# Editing a nanobody against a STAS domain protein

A helical glutamate, ringed by hydrogen bonds from a nanobody's CDR2 loop, marks this site on a STAS domain-containing protein from Acidobacteriota. Every structure and binding effect here is computed, not measured.

Target: MLKISVVETHGQRRLVLEGKLAGPWTTEVEKAWRDAGSQLQGRKLIVDLSNVTLISADGKETLVRLMEEGAKFSCGDVLTKHVLKQLAQRDGCKP

Starting nanobody: QVQLQESGGGLVQPGGSLRLSCAASGGTSTSGSMSWVRQAPGEGREWVSSIGRLRGTTFYADSVKGRFTIARDNVKNTLYLLMDSLKSDDTAVYYCAKGGFRGYVETFEHWGQGTQVTVSS

Modelled complex:
Amino acid sequence: MLKISVVETHGQRRLVLEGKLAGPWTTEVEKAWRDAGSQLQGRKLIVDLSNVTLISADGKETLVRLMEEGAKFSCGDVLTKHVLKQLAQRDGCKP
Amino acid sequence: QVQLQESGGGLVQPGGSLRLSCAASGGTSTSGSMSWVRQAPGEGREWVSSIGRLRGTTFYADSVKGRFTIARDNVKNTLYLLMDSLKSDDTAVYYCAKGGFRGYVETFEHWGQGTQVTVSS
């Protein structure tokens, strides 16, 4: 189960993912990403992975597709940072 | 530091074709996220196309989709825009840019000087 929400803060729109990034939910993440990217009006768009507990092979593929579009990520723990570093072939999380 | 130089612009009839080039120099390469942006007289900057860093995924504005092709040659450190079926609406100065989020020109970090494309009969 994955919960997807959009949170607006000062200068940022955050796409907040919570739970398991796997299976049928990866299509919903891509849709939500494209929807969240519309009408940014100068805001930064951040994909927030702080509460993601699992990233499947399908989930990793989705993250790579978002990276190709220029997505920026916020990470919550060392394991998630490691996964993103492997996928991006450099540090993949914002500090 | 990255220096970007566009070339290949010119005057062409409607329906014609052009190939734009963007050569990178000054140390770094075109291997990052790269984009083409255009600006018509009296208009704001319009994102045209981008190519991604990891897989070379291409993205196009709806106004050019099917007519323009972005390509990158990492050996020659050069970005290309192949423009077919040109229309008068395509008349603009074309810039290459590095970095940023596709479709959002305000996020782009390094810009070239531009090359003029004019489509008229």

Numbering runs sequentially along each chain rather than by an antibody scheme. That glutamate is target Glu68, and the binder's CDR3 lies over nearby target Glu69 and Trp33. Each variant edits the working design, the best so far, and is compared with it.

## The charged side chains and their surroundings

The first variant combines R55H and R102N. Binder Arg55 forms a salt bridge with target Glu61 and rests against Val64 and Glu68, while binder Arg102 pairs with target Glu69. Carrying both edits, the nanobody is predicted to bind far more weakly. No reliable pose emerges, and neither edit can be blamed separately.

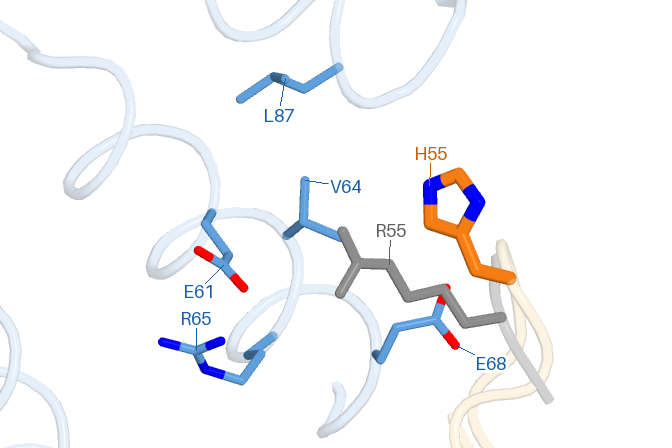
R55H near target Glu61, Val64 and Glu68, with the old side chain gray, the new one orange and target residues blue. Only one of the repeated predictions is pictured each time, with dashes for its possible hydrogen bonds; some don't hold up in repeat predictions, and the text doesn't count them.

R53L replaces an arginine that hydrogen-bonds to the target's Ala88 backbone and lies against Arg90. For predicted binding, the edit is harmful. Leucine's placement is uncertain, but the hydrogen bond may be worth more than relief from the neighboring positive charge.

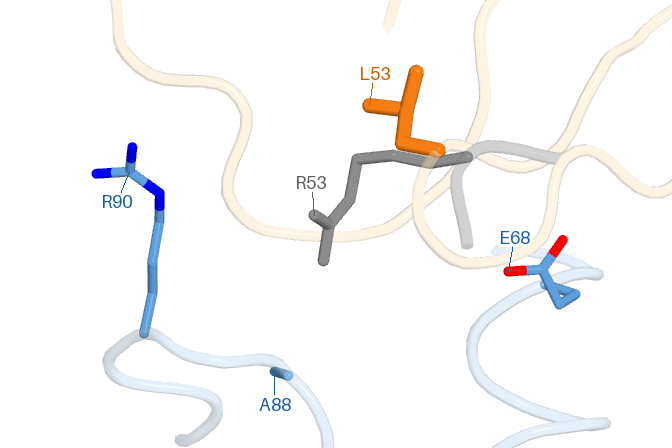
R53L beside target Glu68, Ala88 and Arg90.

S31I and V105I alter positions without lasting target contacts. Put simply, the modelled binder sticks about as before. Neither isoleucine engages the target steadily, which may explain why, although binder Arg102 gains a backbone hydrogen bond with target Glu69. The edits are not kept.

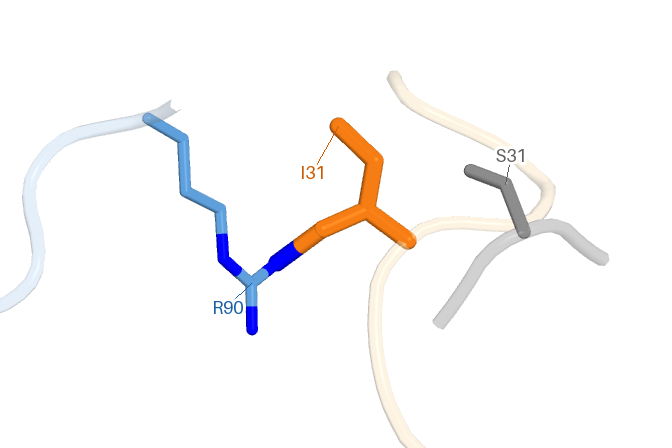
S31I near target Arg90, with the old binder laid onto the new pose.

R102Y puts a ring in place of the arginine paired with target Glu69. The computed verdict is much worsened binding. With no dependable pose, either the added ring or the missing salt bridge could be responsible.

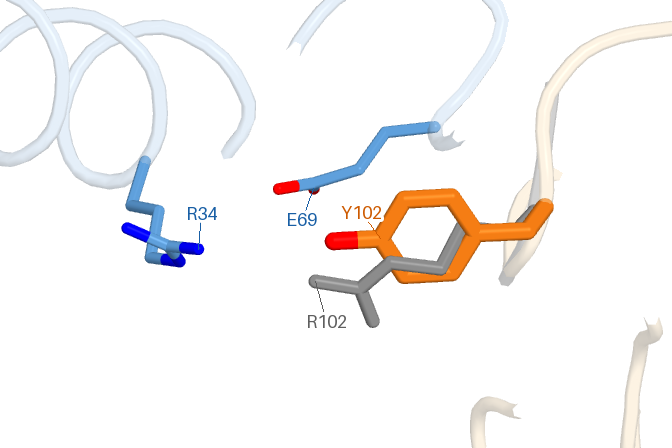
R102Y overlaid on the earlier pose, near target Arg34 and Glu69.

## CDR2 along the acidic helix

R55Y exchanges the partner of target Glu61 for tyrosine. It seems to diminish predicted affinity sharply. The complex is unresolved, but a neutral ring cannot reproduce the salt bridge.

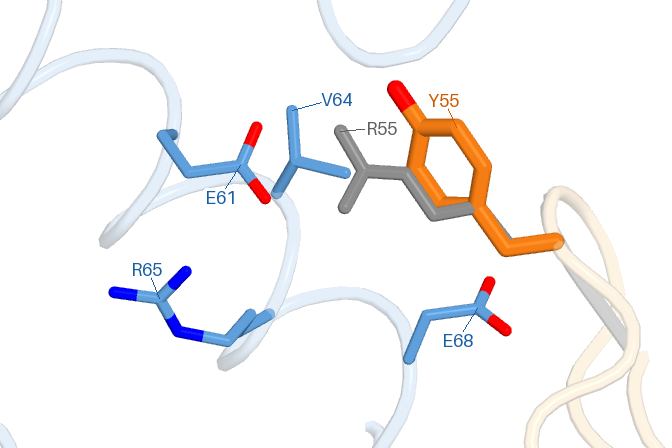
R55Y overlaid on the earlier pose, near target Glu61, Val64 and Glu68.

G56R adds a side chain to a glycine whose backbone bonds to target Glu68. With it, the nanobody is expected to be a far weaker binder. No clear pose results. The loop may need glycine's small size or backbone freedom to curl around the glutamate.

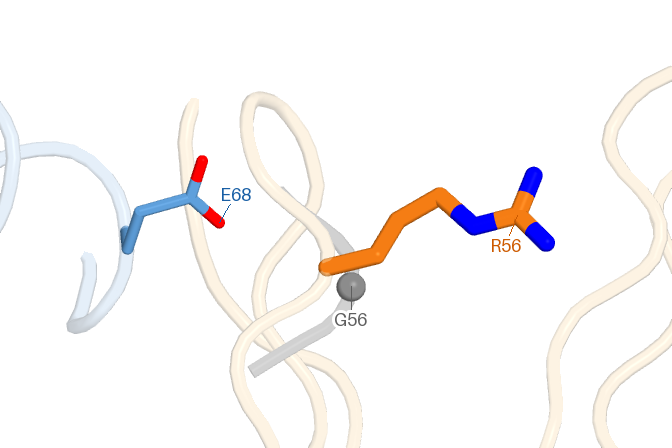
G56R beside target Glu68.

R55N shortens and neutralizes the side chain reaching target Glu61. For modelled binding, this is very harmful. The geometry is uncertain, but polarity alone appears to be no substitute for arginine's reach and charge.

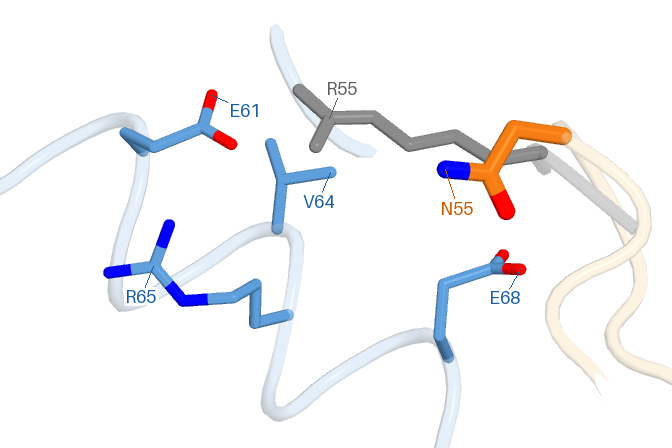
R55N overlaid on the earlier pose, near target Glu61, Val64 and Glu68.

R53E with R55N replaces the arginines contacting target Ala88 and Glu61, respectively. In short, the binder is predicted to stick less tightly. The loss is milder than with R55N alone, perhaps because binder Glu53 suits target Arg90, though no trustworthy pose supports this.

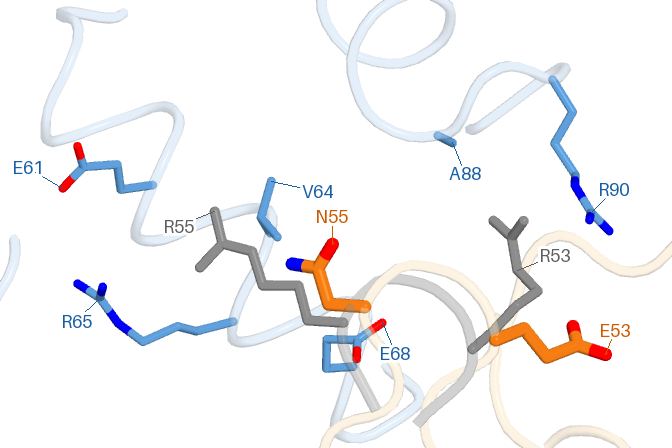
R55N and R53E near target Glu61, Glu68, Ala88 and Arg90.

R55K keeps the positive charge facing target Glu61, while F59D replaces a ring resting on target Glu69. The predicted verdict is greatly worsened binding, with no settled pose. Aspartate may repel that glutamate, so this pair cannot tell us whether lysine alone would serve.

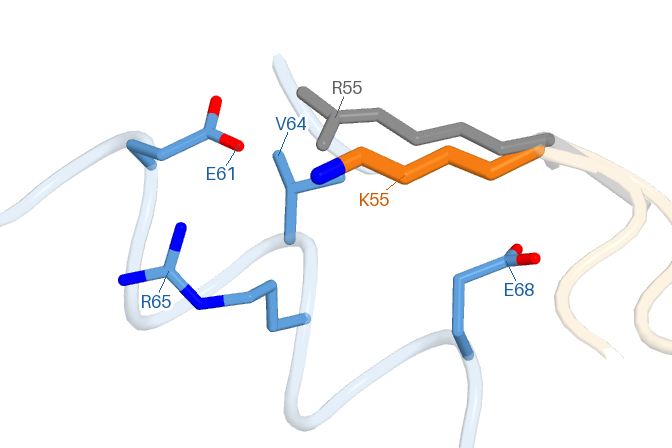
R55K overlaid on the earlier pose, near target Glu61, Val64 and Glu68.

## The target's Trp33 patch and the binder's CDR1

Still on the starting sequence, R53L removes the arginine bonded to target Ala88, and F101L replaces a ring touching target Trp33, Leu40, Glu69 and Gly70. Together they seem to leave computed affinity intact, and are not kept. Binder Leu53 grazes target Glu68, binder Leu101 meets target Trp33 and Leu45, and binder Arg102 gains a backbone bond to target Glu69. Since R53L alone hurts, F101L probably compensates.

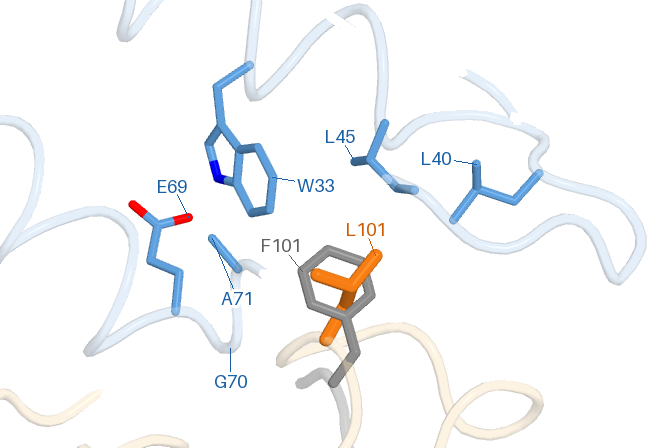
F101L among target Trp33, Leu40, Leu45 and Gly70.

S31E, at a serine with no steady contact, now accompanies F101L at the target's Trp33 patch. For predicted binding, the pair is beneficial, and both enter the working design. Binder Leu101 rests on target Trp33, and the backbone bond from binder Arg102 to target Glu69 appears again. Binder Glu31 only brushes target Arg90. Charge attraction and a better hydrophobic fit could both contribute.

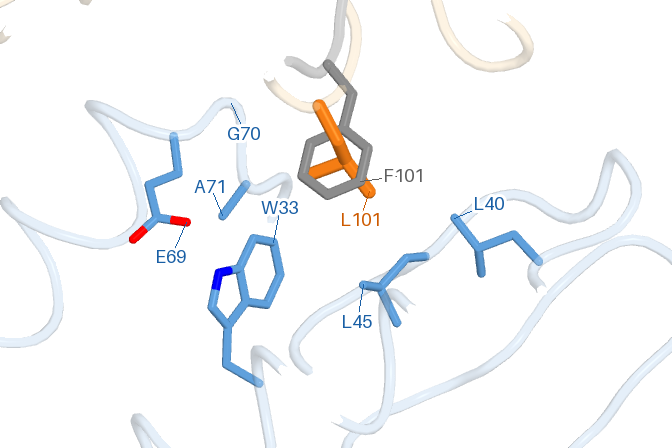
F101L near target Trp33, Leu40, Glu69 and Gly70.

S33V replaces a serine that scarcely reaches target Glu68 and Gly70. Put simply, it makes the modelled binder stick more tightly, and it is kept. Binder Val33 settles against target Glu69, plausibly filling space that serine leaves empty.

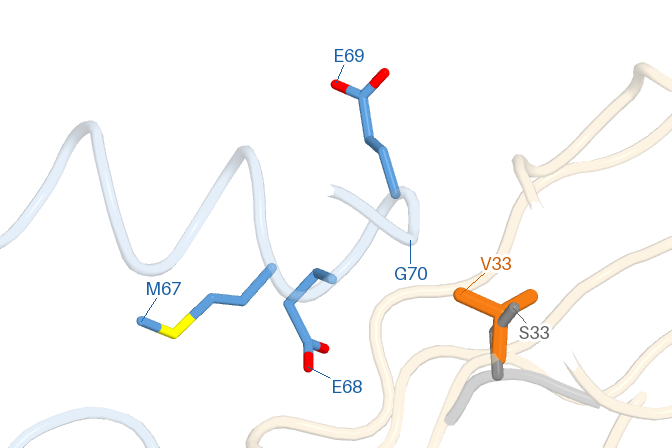
S33V beside target Glu68, Glu69 and Gly70.

## CDR2 around target Glu68 and Glu69

G52R enlarges a glycine skimming target Glu68, and F59L trims the ring lying on target Glu69. The computed verdict is far worse binding. No convincing pose forms; arginine may crowd the loop, or leucine may pack less well.

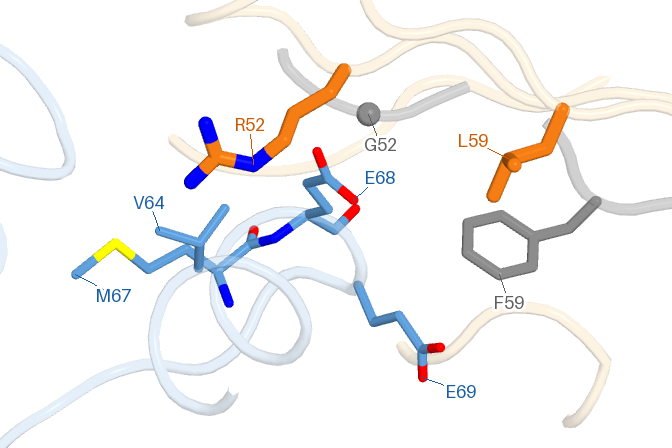
G52R and F59L near target Val64, Met67, Glu68 and Glu69.

R53F and T57K change an arginine contacting target Glu68, Ala88 and Arg90, and a threonine bonding to Glu68 through both side chain and backbone. They seem to cut predicted affinity steeply. Binder Phe53 hardly meets the glutamate, while Lys57 retains its packing and backbone bond but not the side-chain bond. Opposite charge apparently cannot replace well-placed hydrogen bonds.

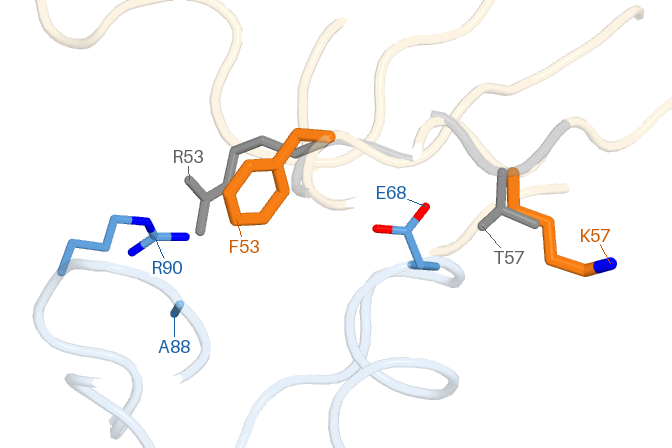
R53F and T57K near target Glu68, Ala88 and Arg90.

## CDR3 and the edges of the site

R102A removes the salt bridge to target Glu69, and Y104R replaces a tyrosine lying on target Gly37. Carrying both, the nanobody is predicted to be a stronger binder and becomes the working design. Binder Ala102 keeps the backbone bond and packing with target Glu69, while binder Arg104 stays against target Gly37 and hydrogen-bonds to its backbone. Neither edit is isolated, but the salt bridge looks dispensable here, suggesting that tyrosine's shape was the earlier problem at binder position 102.

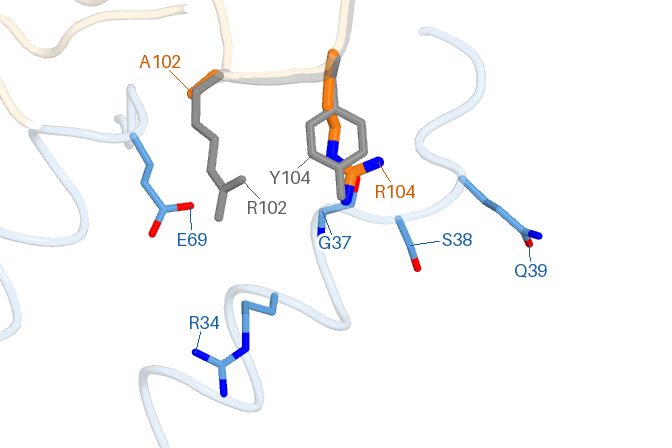
Y104R and R102A near target Arg34, Gly37 and Glu69.

R53L and A102P alter residues hydrogen-bonded to target Glu68 and Ala88, and to target Glu69, respectively. For computed binding, the combination is severely harmful. Binder Leu53 makes only glancing contact, and Pro102 keeps its packing without the backbone bond. Proline has no amide hydrogen to donate, which probably compounds the cost of R53L.

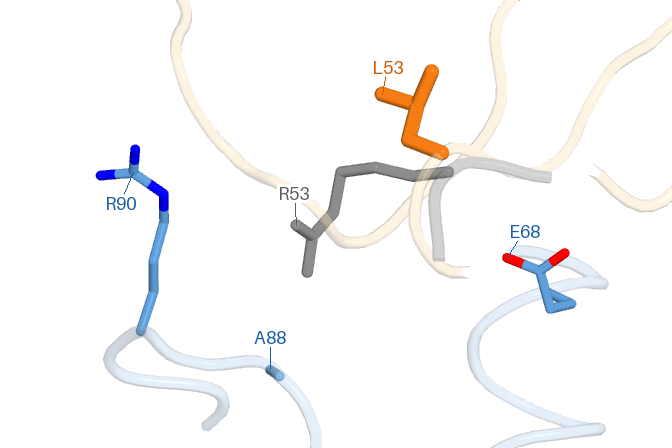
R53L near target Glu68, Ala88 and Arg90.

E31D shortens a glutamate that by now lies against target Arg90 in a salt bridge, and G100Q enlarges a glycine lightly touching target Glu69 and Gly70. In plain terms, the modelled binder sticks far less tightly. Binder Asp31 keeps the bridge but not the packing. Binder Gln100 bonds to the target's Leu45 backbone and touches Lys72, binder Glu109 pairs with target Lys44, and binder Val33 loses its packing on target Glu69. These mixed changes do not clearly explain so large a drop.

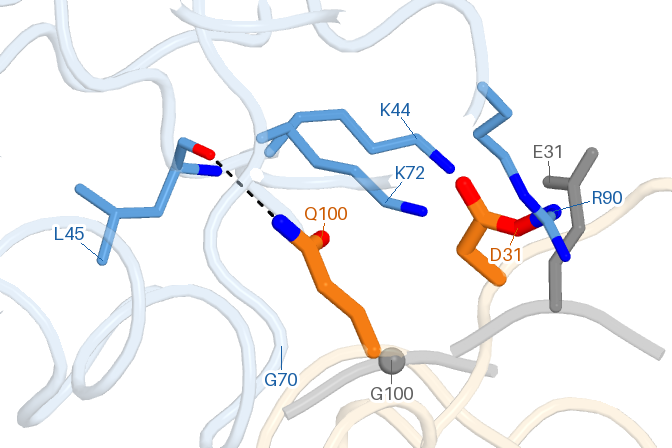
G100Q and E31D near target Lys44, Leu45, Lys72 and Arg90.

## The whole interface

The best design carries S31E, S33V, F101L, R102A and Y104R. It is predicted to bind far better than the start, with a confidently modelled interface.

Final nanobody: QVQLQESGGGLVQPGGSLRLSCAASGGTSTEGVMSWVRQAPGEGREWVSSIGRLRGTTFYADSVKGRFTIARDNVKNTLYLLMDSLKSDDTAVYYCAKGGLAGRVETFEHWGQGTQVTVSS

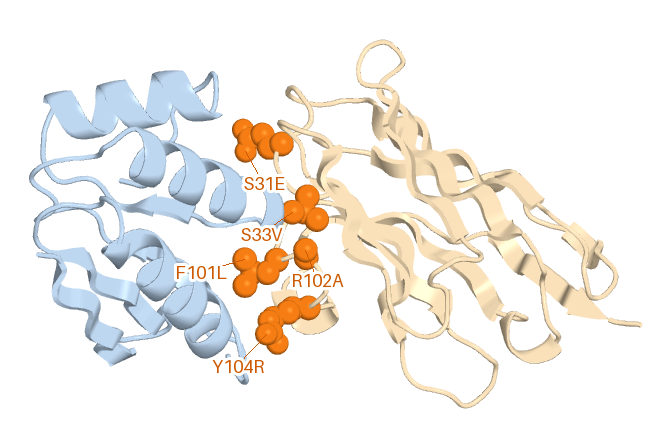
The final complex, with the target pale blue, the binder pale orange and side chains that differ from the start as orange spheres.

The predictions favor a binder whose CDR2 backbone, from positions 53 to 57, wraps target Glu68, helped by the hydroxyl of binder Thr57 and a glycine at 56. Binder Arg53 and Arg55 supply long polar side chains for the target's Ala88 backbone and Glu61, while binder Leu54 and Phe59 provide hydrophobic packing.

Around that core, they favor glutamate at binder position 31 facing target Arg90, valine at 33 against target Glu69, and leucine at 101 on target Trp33. A small residue with a free backbone amide at 102 works together with arginine at 104 reaching target Gly37.

They disfavor replacing either CDR2 arginine, putting arginine at 56 or placing tyrosine at 102. Paired edits also caution against bulk at binder positions 52 and 100, lysine at 57, aspartate or leucine at 59, and proline at 102.